User: The target is a cation transporter dimerization domain-containing protein from Nitrososphaerota incertae sedis.

Target sequence: MSQARKDVPKDSKIYEIASDVPGVMGVHNVSHYTSDQMHYVSLHVMVSREMNLEQAHKISEEIEQKIFATIPDINHVTIHLEPHIAIPTTLKSDYKKTDQKILEILKEYGEIKKIGNIVTLYFDDLLKIDIDCSFDKDLTIESVHDLTSQIEQKIRGQFKNSVITIHPEPF

Starting binder: SRLSEREEERLRQRVLYSLLDLVDKYRVAKKRGVKPSEFRGIALEVMEKVFEGYSPGQVEKYREFFEEAIEQLLSQ

Backbone model:
């Protein structure tokens, strides 16, 4: 019998634990690492867009408690709650050219000082768009948030089923 | 053995959300000068973690889809 050196927990076990908690609609981006003999886990958990703060808190607590109870070697758990995205029933990859239309929209916003990388991924009826944009370094975080939300809404208006994130940087 | 309908739905969700995560990861990688060939290795490792605990026959079509999505991403 080898003394069980503590093995790094497998992602599949963490997925199983979190996925079985009522109210969880998806789990992704599980990561874990060890620093100074402490084992850290983080994961992203998808919940209903209609969920209120109290419900969300209870789900996070239940996931955390179950992870600690099942994998006692874990010292810290961070749960990022995100709104569920409707998942296509088929997995078909159809490429569509979207870069020029996205650029046309972005150029309408003079507040964007520089357009960086535009990275897209298109599945059947879902388009993921991530964009780097530089803004005046002196804008407040609130102003940048309002601006990025406005731009994201504009892009969503042009792409029926899309997930858009603008990543702001100082100019 | 074959996946139940519920297990298959969960796997579809893991596949799709993992691919959405890869979009952000590739954006960051490009900013840091990571070559597409290096990122392919990273993306394939993510894919293998998604399919951890499944037999090859259970996930073949999802693996093919995942690999196609990686190539779409790397073409950018």
């Amino acid at each position: 019998m080898s003394q069980a050196r503590k093995d790094v927990p497998k992602d599949s076990k963490i997925y199983e634990i979190a996925s079985d908690v009522p109210g969880v609609m998806g789990v992704h981006n599980v990561s874990h690492y060890t620093s100074d003999q402490m084992h850290y886990v983080s994961l992203h958990v998808m919940v209903s867009r209609e969920m209120n703060l109290e419900q969300a808190h209870k789900i996070s607590e239940e996931i955390e408690q179950k992870i600690f109870a099942t994998i006692p070697d874990i010292n810290h758990v961070t749960i990022h709650l995100e709104p569920h995205i409707a998942i296509p029933t088929t997995l078909k990859s159809d490429y569509k050219k979207t870069d020029q239309k996205i650029l046309e929209i972005l150029k309408e916003y003079g507040e964007i000082k520089k357009i960086g990388n535009i990275v897209t991924l298109y599945f059947d009826d879902l388009l993921k768009i991530d964009i780097d944009c530089s803004f005046d370094k002196d804008l407040t975080i609130e102003s940048v948030h309002d601006l990025t939300s406005q731009i994201e809404q504009k892009i969503r208006g042009q792409f029926k089923n899309s997930v858009i994130t603008i990543h702001p940087e100082p100019f | 053995s074959r996946l139940s309908e519920r297990e298959e739905e969960r796997l579809r969700q893991r596949v799709l959300y993992s691919l959405l995560d890869l979009v952000d990861k590739y954006r960051v990688a490009k900013k840091r000068g990571v070559k597409p060939s290096e990122f392919r290795g990273i993306a394939l490792e993510v894919m293998e973690k998604v399919f951890e605990g499944y037999s090859p026959g259970q996930v073949e079509k999802y693996r093919e889809f995942f690999e196609e999505a990686i190539e779409q991403l790397l073409s950018q």

Expert: All structures and effects on binding here are computed estimates, untested by experiment.

User: Can Leu20Phe in the binder be regarded as beneficial for engaging the target?

Expert: No, it is predicted to be inconsequential. Leu20, in the binder's first helix, rests against the target's Phe123 and Lys128. Phenylalanine keeps Lys128 and reaches Leu126 and Val163 but gives up Phe123, perhaps an even trade. The starting design remains the parent.

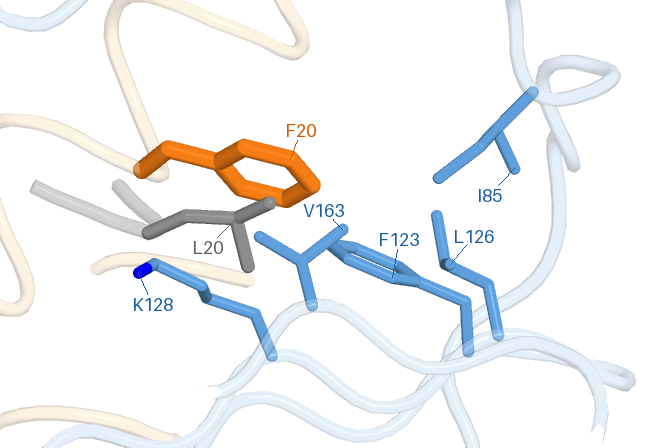
Leu20Phe near target Phe123, Leu126, Lys128 and Val163, with the old side chain gray, the new one orange and target residues blue. Each close-up shows one of several predicted models, with close polar atoms joined by dashes; only those that persist from model to model count as bonds in the text.

User: Assume Asp24Asn is introduced. Is binding predicted to drop?

Expert: No, it is predicted to stay level. Asp24, a turn further along, lies near the target's negatively charged Asp130. Asparagine removes that clash of charges but only grazes Asp130 and His167, so the repulsion probably costs little. The parent stays.

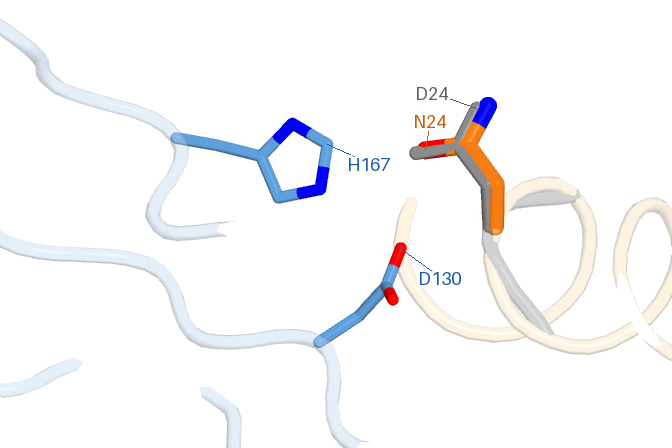
Asp24Asn beside target Asp130 and His167.

User: Tell me what Gln13Leu/Lys31Arg/Gln72Arg does to affinity.

Expert: It lowers predicted affinity sharply and leaves no reliable binding mode. In the parent, Gln13 hydrogen-bonds to the backbone of target Met25, Lys31 forms salt bridges with target Asp132 and Glu169, and Gln72 hydrogen-bonds to target Ser93 and the Tyr122 backbone. Any of the swaps could be responsible, and none is kept.

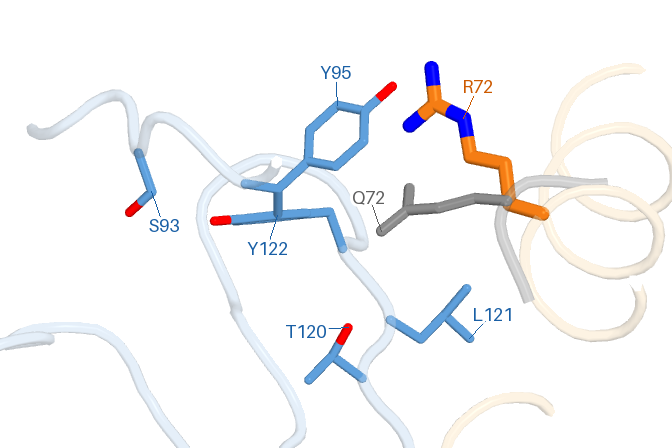
Gln72Arg with target Ser93, Tyr95, Leu121 and Tyr122.

User: True or false: Met47Arg/Phe65Lys/Ser75Ala would cost the binder some binding.

Expert: False; it gains predicted binding and becomes the parent. Phe65, in the third helix, lies against target Leu91, Lys92, Ser93 and Phe123. Lysine retains Phe123 and adds a salt bridge to Asp124 in the adjoining loop. Binder Val15 also meets Phe123, while Gln13 and Gln76 each lose a hydrogen bond. Positions 47 and 75 make no lasting contact, so Lys65 is the plausible contributor, though it is not isolated.

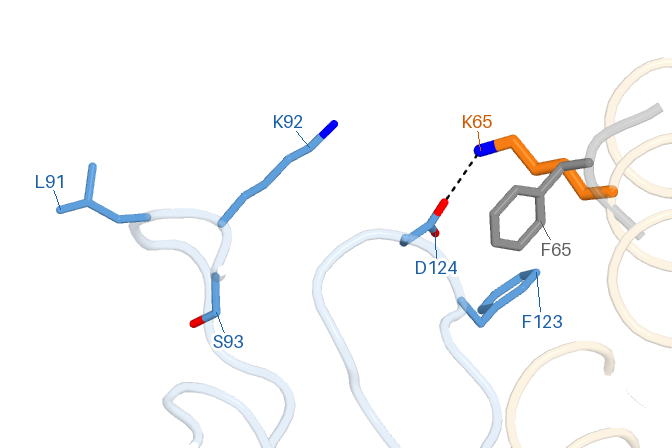
Phe65Lys among target Leu91, Lys92, Ser93, Phe123 and Asp124.

User: Relative to this parent, is Arg12Asn/Gln13Ala a tighter or a looser binder?

Expert: Neither; predicted affinity matches the parent, which stays. Both first-helix residues are peripheral here: Arg12 brushes target Ile87 and Asp124, and Gln13 brushes Met25 and His84. Their shorter replacements make similarly faint contacts, so there seems little to lose.

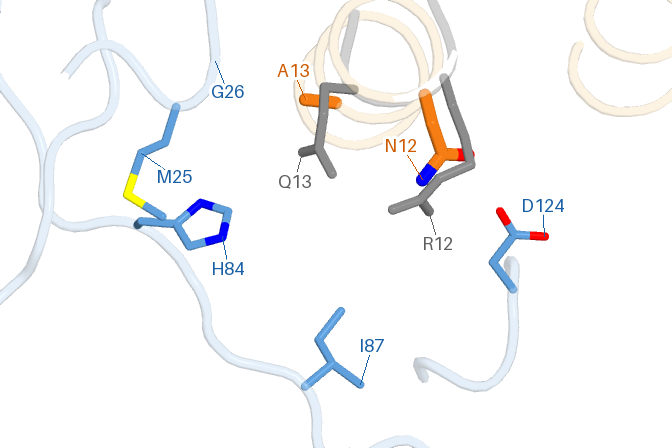
Arg12Asn/Gln13Ala near target Met25, His84, Ile87 and Asp124.

User: Can Leu20Phe be regarded as beneficial on the current parent?

Expert: Yes, it is predicted to be beneficial and is carried forward. Leu20 now touches only Lys128 on the target. The larger ring adds Leu126 and Val163, and binder Leu19 settles against target Leu121. With no Phe123 contact to surrender this time, the extra hydrophobic surface may be a net gain.

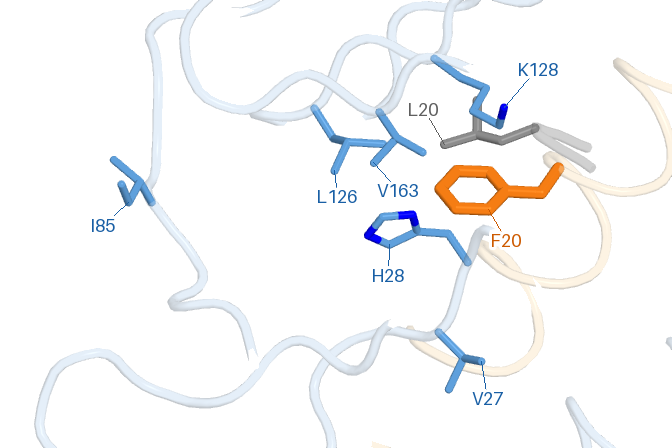
Leu20Phe with target Leu126, Lys128 and Val163.

User: Suppose Leu16Lys/Glu64Arg is introduced. Is binding predicted to drop?

Expert: No, it is predicted to hold steady. Leu16, in the first helix, leans on target Phe123; lysine's long chain does too and also reaches Leu126. In the third helix, position 64 goes from no stable contact to skimming target Ile85. The binder repositions without a net gain, and the parent stays.

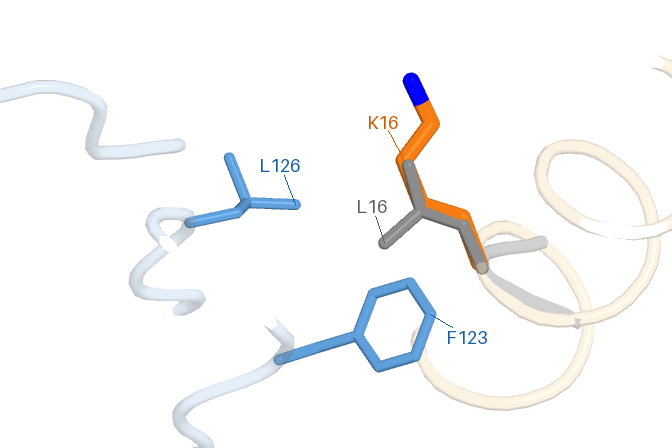
Leu16Lys by target Phe123 and Leu126, with the old binder laid onto the new pose.

User: What does Arg12Met/Lys31Arg do to affinity?

Expert: It lowers predicted affinity, so neither swap is kept. In this parent Arg12 forms a salt bridge with target Asp124, which methionine trades for contact with Phe123. Arg31 preserves the salt bridges to target Asp132 and Glu169 but lacks lysine's close fit against Asp132. The binder also moves, and its Leu16 leaves Phe123. Either swap could account for the loss.

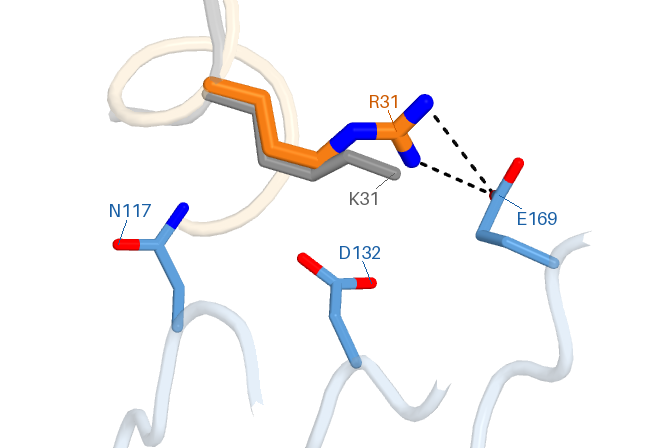
Lys31Arg near target Asn117, Asp132 and Glu169, with the old binder laid onto the new pose.

User: True or false: Lys25Ala would cost some binding.

Expert: False; predicted binding is retained. Position 25 is in the first helix, but neither lysine nor alanine engages the target consistently there. The parent is unchanged.

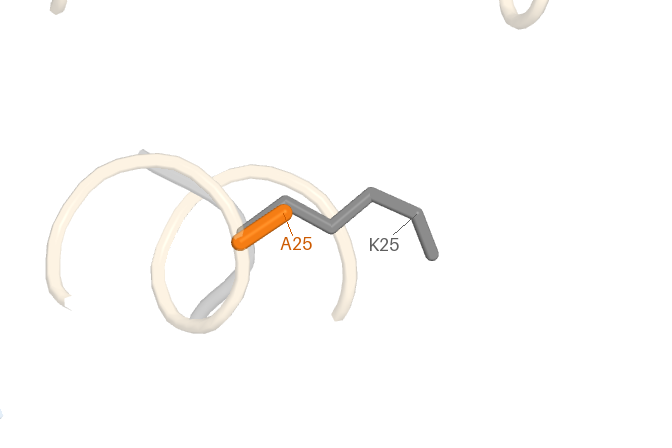
Lys25Ala, with the old binder laid onto the new pose and no target residue close enough to draw.

User: Is Glu9Lys/Arg27Lys/Lys30Tyr tighter or looser than the parent?

Expert: Much looser, by prediction, and it is dropped. Arg27 extends from the first helix across the target's strands, touching Val119 and Asp130, forming a salt bridge with Asp132 and hydrogen-bonding to His167. Lysine pairs with both aspartates but loses His167. Binder Leu19 and Leu73 also leave target Leu121. Position 9 makes no lasting contact, and position 30 touches target Asn117 either way. Losing arginine's broad, hydrogen-bonding tip is a likely cause, though the swaps are not separated.

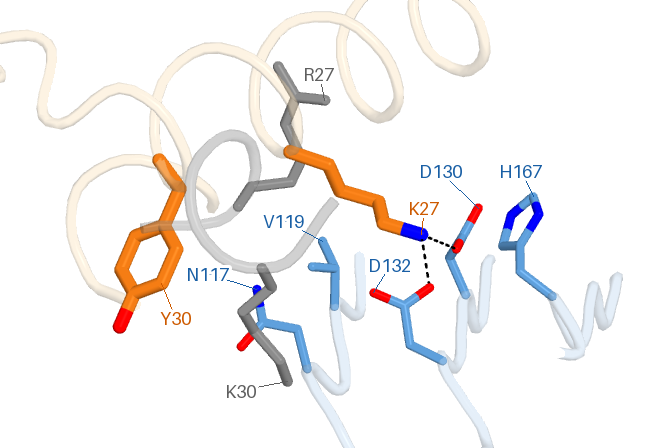
Arg27Lys/Lys30Tyr with target Asn117, Val119, Asp130, Asp132 and His167.

User: Can Arg12Gln/Ala69Phe/Leu73His be regarded as beneficial?

Expert: No, it is predicted to be detrimental, and the parent stays. Gln12 exchanges the salt bridge to target Asp124 for contact with Phe123. In the third helix, Ala69 and Leu73 both rest on target Leu121. Phe69 still does, but His73 turns to Val119 and the Thr120 backbone. The binder shifts, and its Gln72 trades Leu121 and a backbone hydrogen bond with Tyr122 for bonds to Thr120. Added bulk and polarity may disturb the fit around Leu121, but no single swap can be blamed.

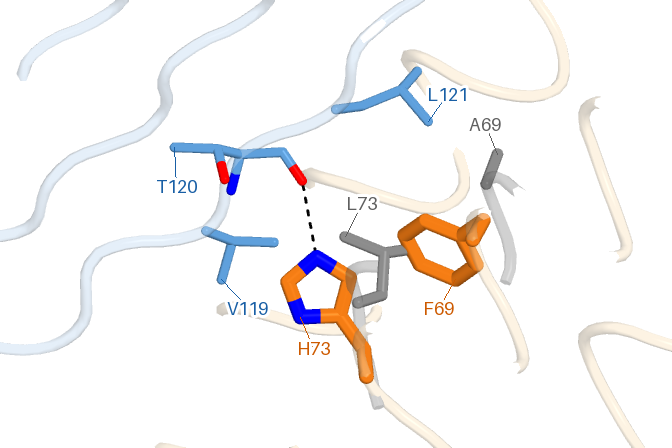
Ala69Phe/Leu73His by target Val119, Thr120 and Leu121, with the old binder laid onto the new pose.

User: Assume Phe20Asp is introduced. Is binding predicted to drop?

Expert: Yes, it is predicted to drop, so Phe20 stays. Aspartate gains a salt bridge with target Lys128 but abandons Leu126 and Val163. As the binder moves, its Val23 loses target Leu121, and its Arg27 loses Val119 and Asp130. Alongside the leucine results, this suggests that hydrophobic coverage matters more here than pairing with Lys128's charge.

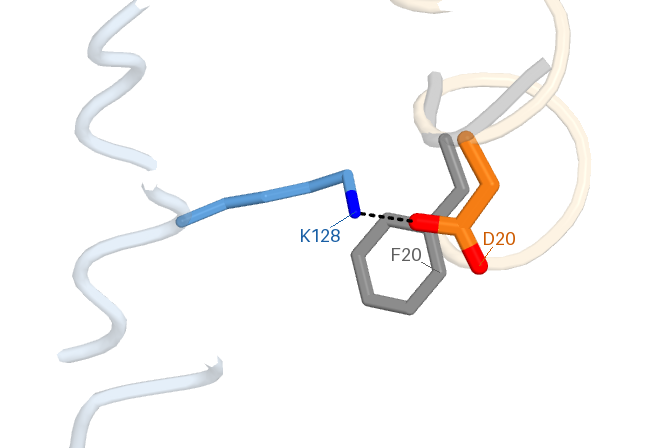
Phe20Asp beside target Lys128, with the old binder laid onto the new pose.

User: Tell me what Leu16Lys/Ala69Gly does to affinity.

Expert: It raises predicted affinity, and this design becomes the parent. Lys16 again adds target Leu126 to the Phe123 contact, while Gly69 only skims target Leu121, where alanine sat against it. The pose adjusts, and binder Arg12 gains Phe123. Removing the methyl group may let the helices settle differently. Since Leu16Lys brings no gain alongside Glu64Arg, the credit belongs to this pair as a whole.

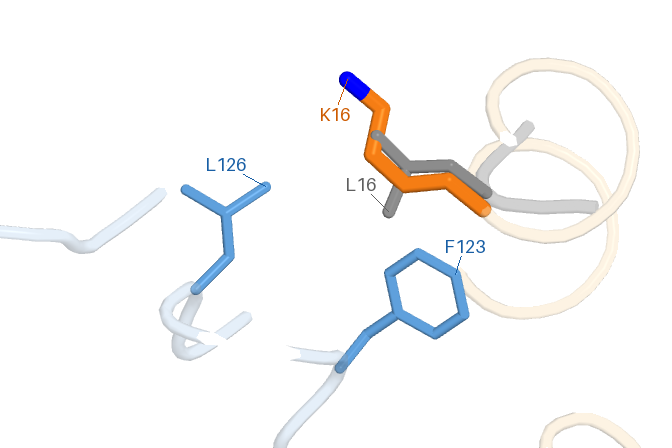
Leu16Lys with target Phe123 and Leu126, with the old binder laid onto the new pose.

User: True or false: Arg12Asn/Ser55Ala would cost some binding.

Expert: False; binding is predicted to be preserved, and the parent stays. Asn12 keeps arginine's contact with target Phe123 and replaces the Asp124 salt bridge with a hydrogen bond, so a positive charge seems unnecessary there. Position 55, in a binder loop, has no stable contact either way.

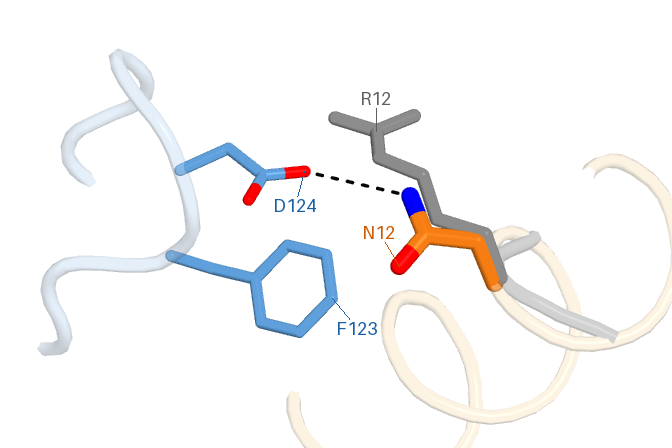
Arg12Asn near target Phe123 and Asp124, with the old binder laid onto the new pose.

User: Relative to the parent, is Leu44Thr/Tyr54Phe tighter or looser?

Expert: Neither; predicted affinity is about equal. Position 44 in the second helix and position 54 in the following loop make no lasting target contact before or after. A change of pose separates binder Glu64 from the like-charged target Glu82, without evident benefit. The parent stays.

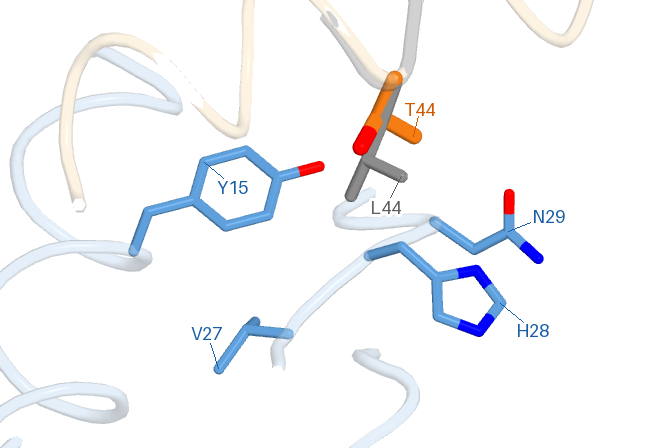
Leu44Thr near target Tyr15, Val27, His28 and Asn29, with the old binder laid onto the new pose.

User: Can Arg63Leu be regarded as beneficial?

Expert: No, it is predicted to be strongly detrimental and is discarded. Arg63, in the third helix, lies against Asn29 in a target loop. Leucine loses that contact and the binder shifts. A shorter, nonpolar side chain may suit this polar spot poorly, although the lost contact hardly explains so large a fall.

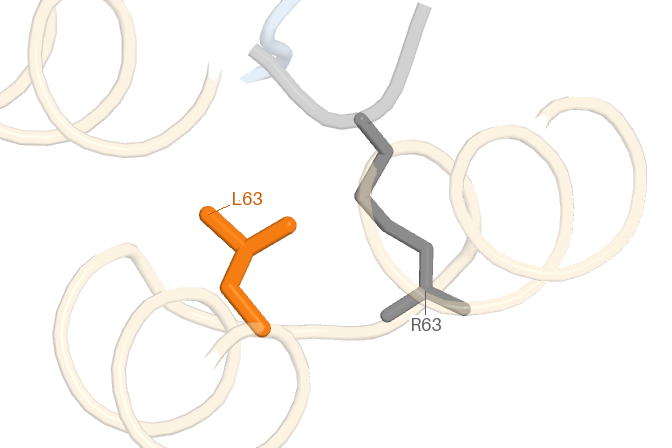
Arg63Leu, with the old binder laid onto the new pose and no target residue close enough to draw.

User: Assume Arg63Lys is introduced. Is binding predicted to drop?

Expert: No, it is predicted to stay level, and the parent stands. Lysine only grazes target Asn29, while binder Arg40 gains a hydrogen bond to target Tyr15. Since lysine is tolerated and leucine is not, length or positive charge probably matters more than a snug fit against Asn29.

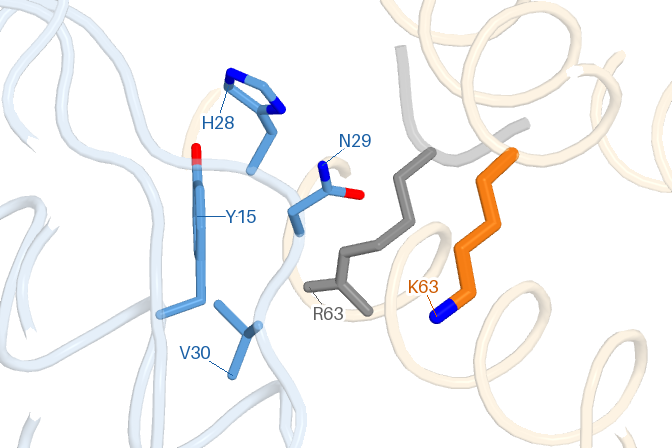
Arg63Lys with target Tyr15, His28, Asn29 and Val30.

User: Which design is best overall, and what does this target want from a binder?

Expert: The best carries Leu16Lys/Phe20's swap, Leu20Phe, together with Met47Arg/Phe65Lys/Ala69Gly/Ser75Ala. It is predicted to bind far better than the start, with a confidently modeled interface.

Final binder: SRLSEREEERLRQRVKYSLFDLVDKYRVAKKRGVKPSEFRGIALEVREKVFEGYSPGQVEKYREKFEEGIEQLLAQ

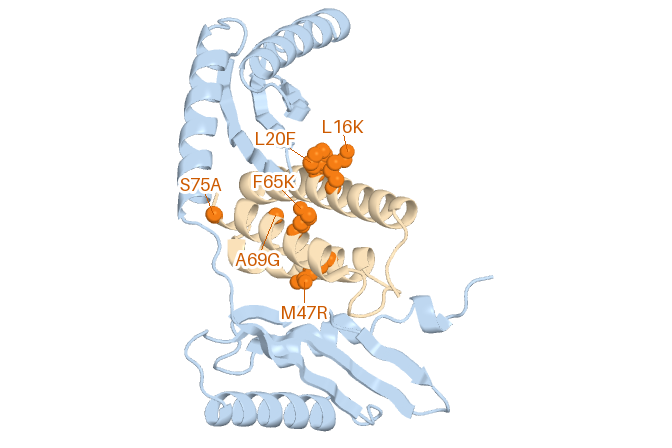
The final complex, with the target pale blue, the binder pale orange and side chains that differ from the start as orange spheres.

The predictions favor covering the target's strand surface at Val119, Leu121, Phe123 and Val163 with hydrophobic side chains. The binder supplies Val15, Leu19, Phe20, Val23 and Leu73, along with the long chain of Lys16. At position 20 an aromatic ring matches or beats leucine, depending on the parent.

Around that patch, they favor positive residues facing the target's acids: Arg27 at Asp132 and His167, Lys31 at Asp132 and Glu169, and Lys65 at Asp124. Binder Gln72 and Gln76 hydrogen-bond to the backbone of target Tyr122 and Thr120. Binder position 63 suits arginine or lysine, the best design keeps 69 small, and 12, 24, 25, 44, 54 and 55 tolerate at least some change.

The clearest things to avoid are aspartate at 20 and leucine at 63. Arg27Lys, Lys31Arg, Gln72Arg and Ala69Phe/Leu73His also merit caution, as they appear only in designs predicted to bind worse, though always alongside other swaps.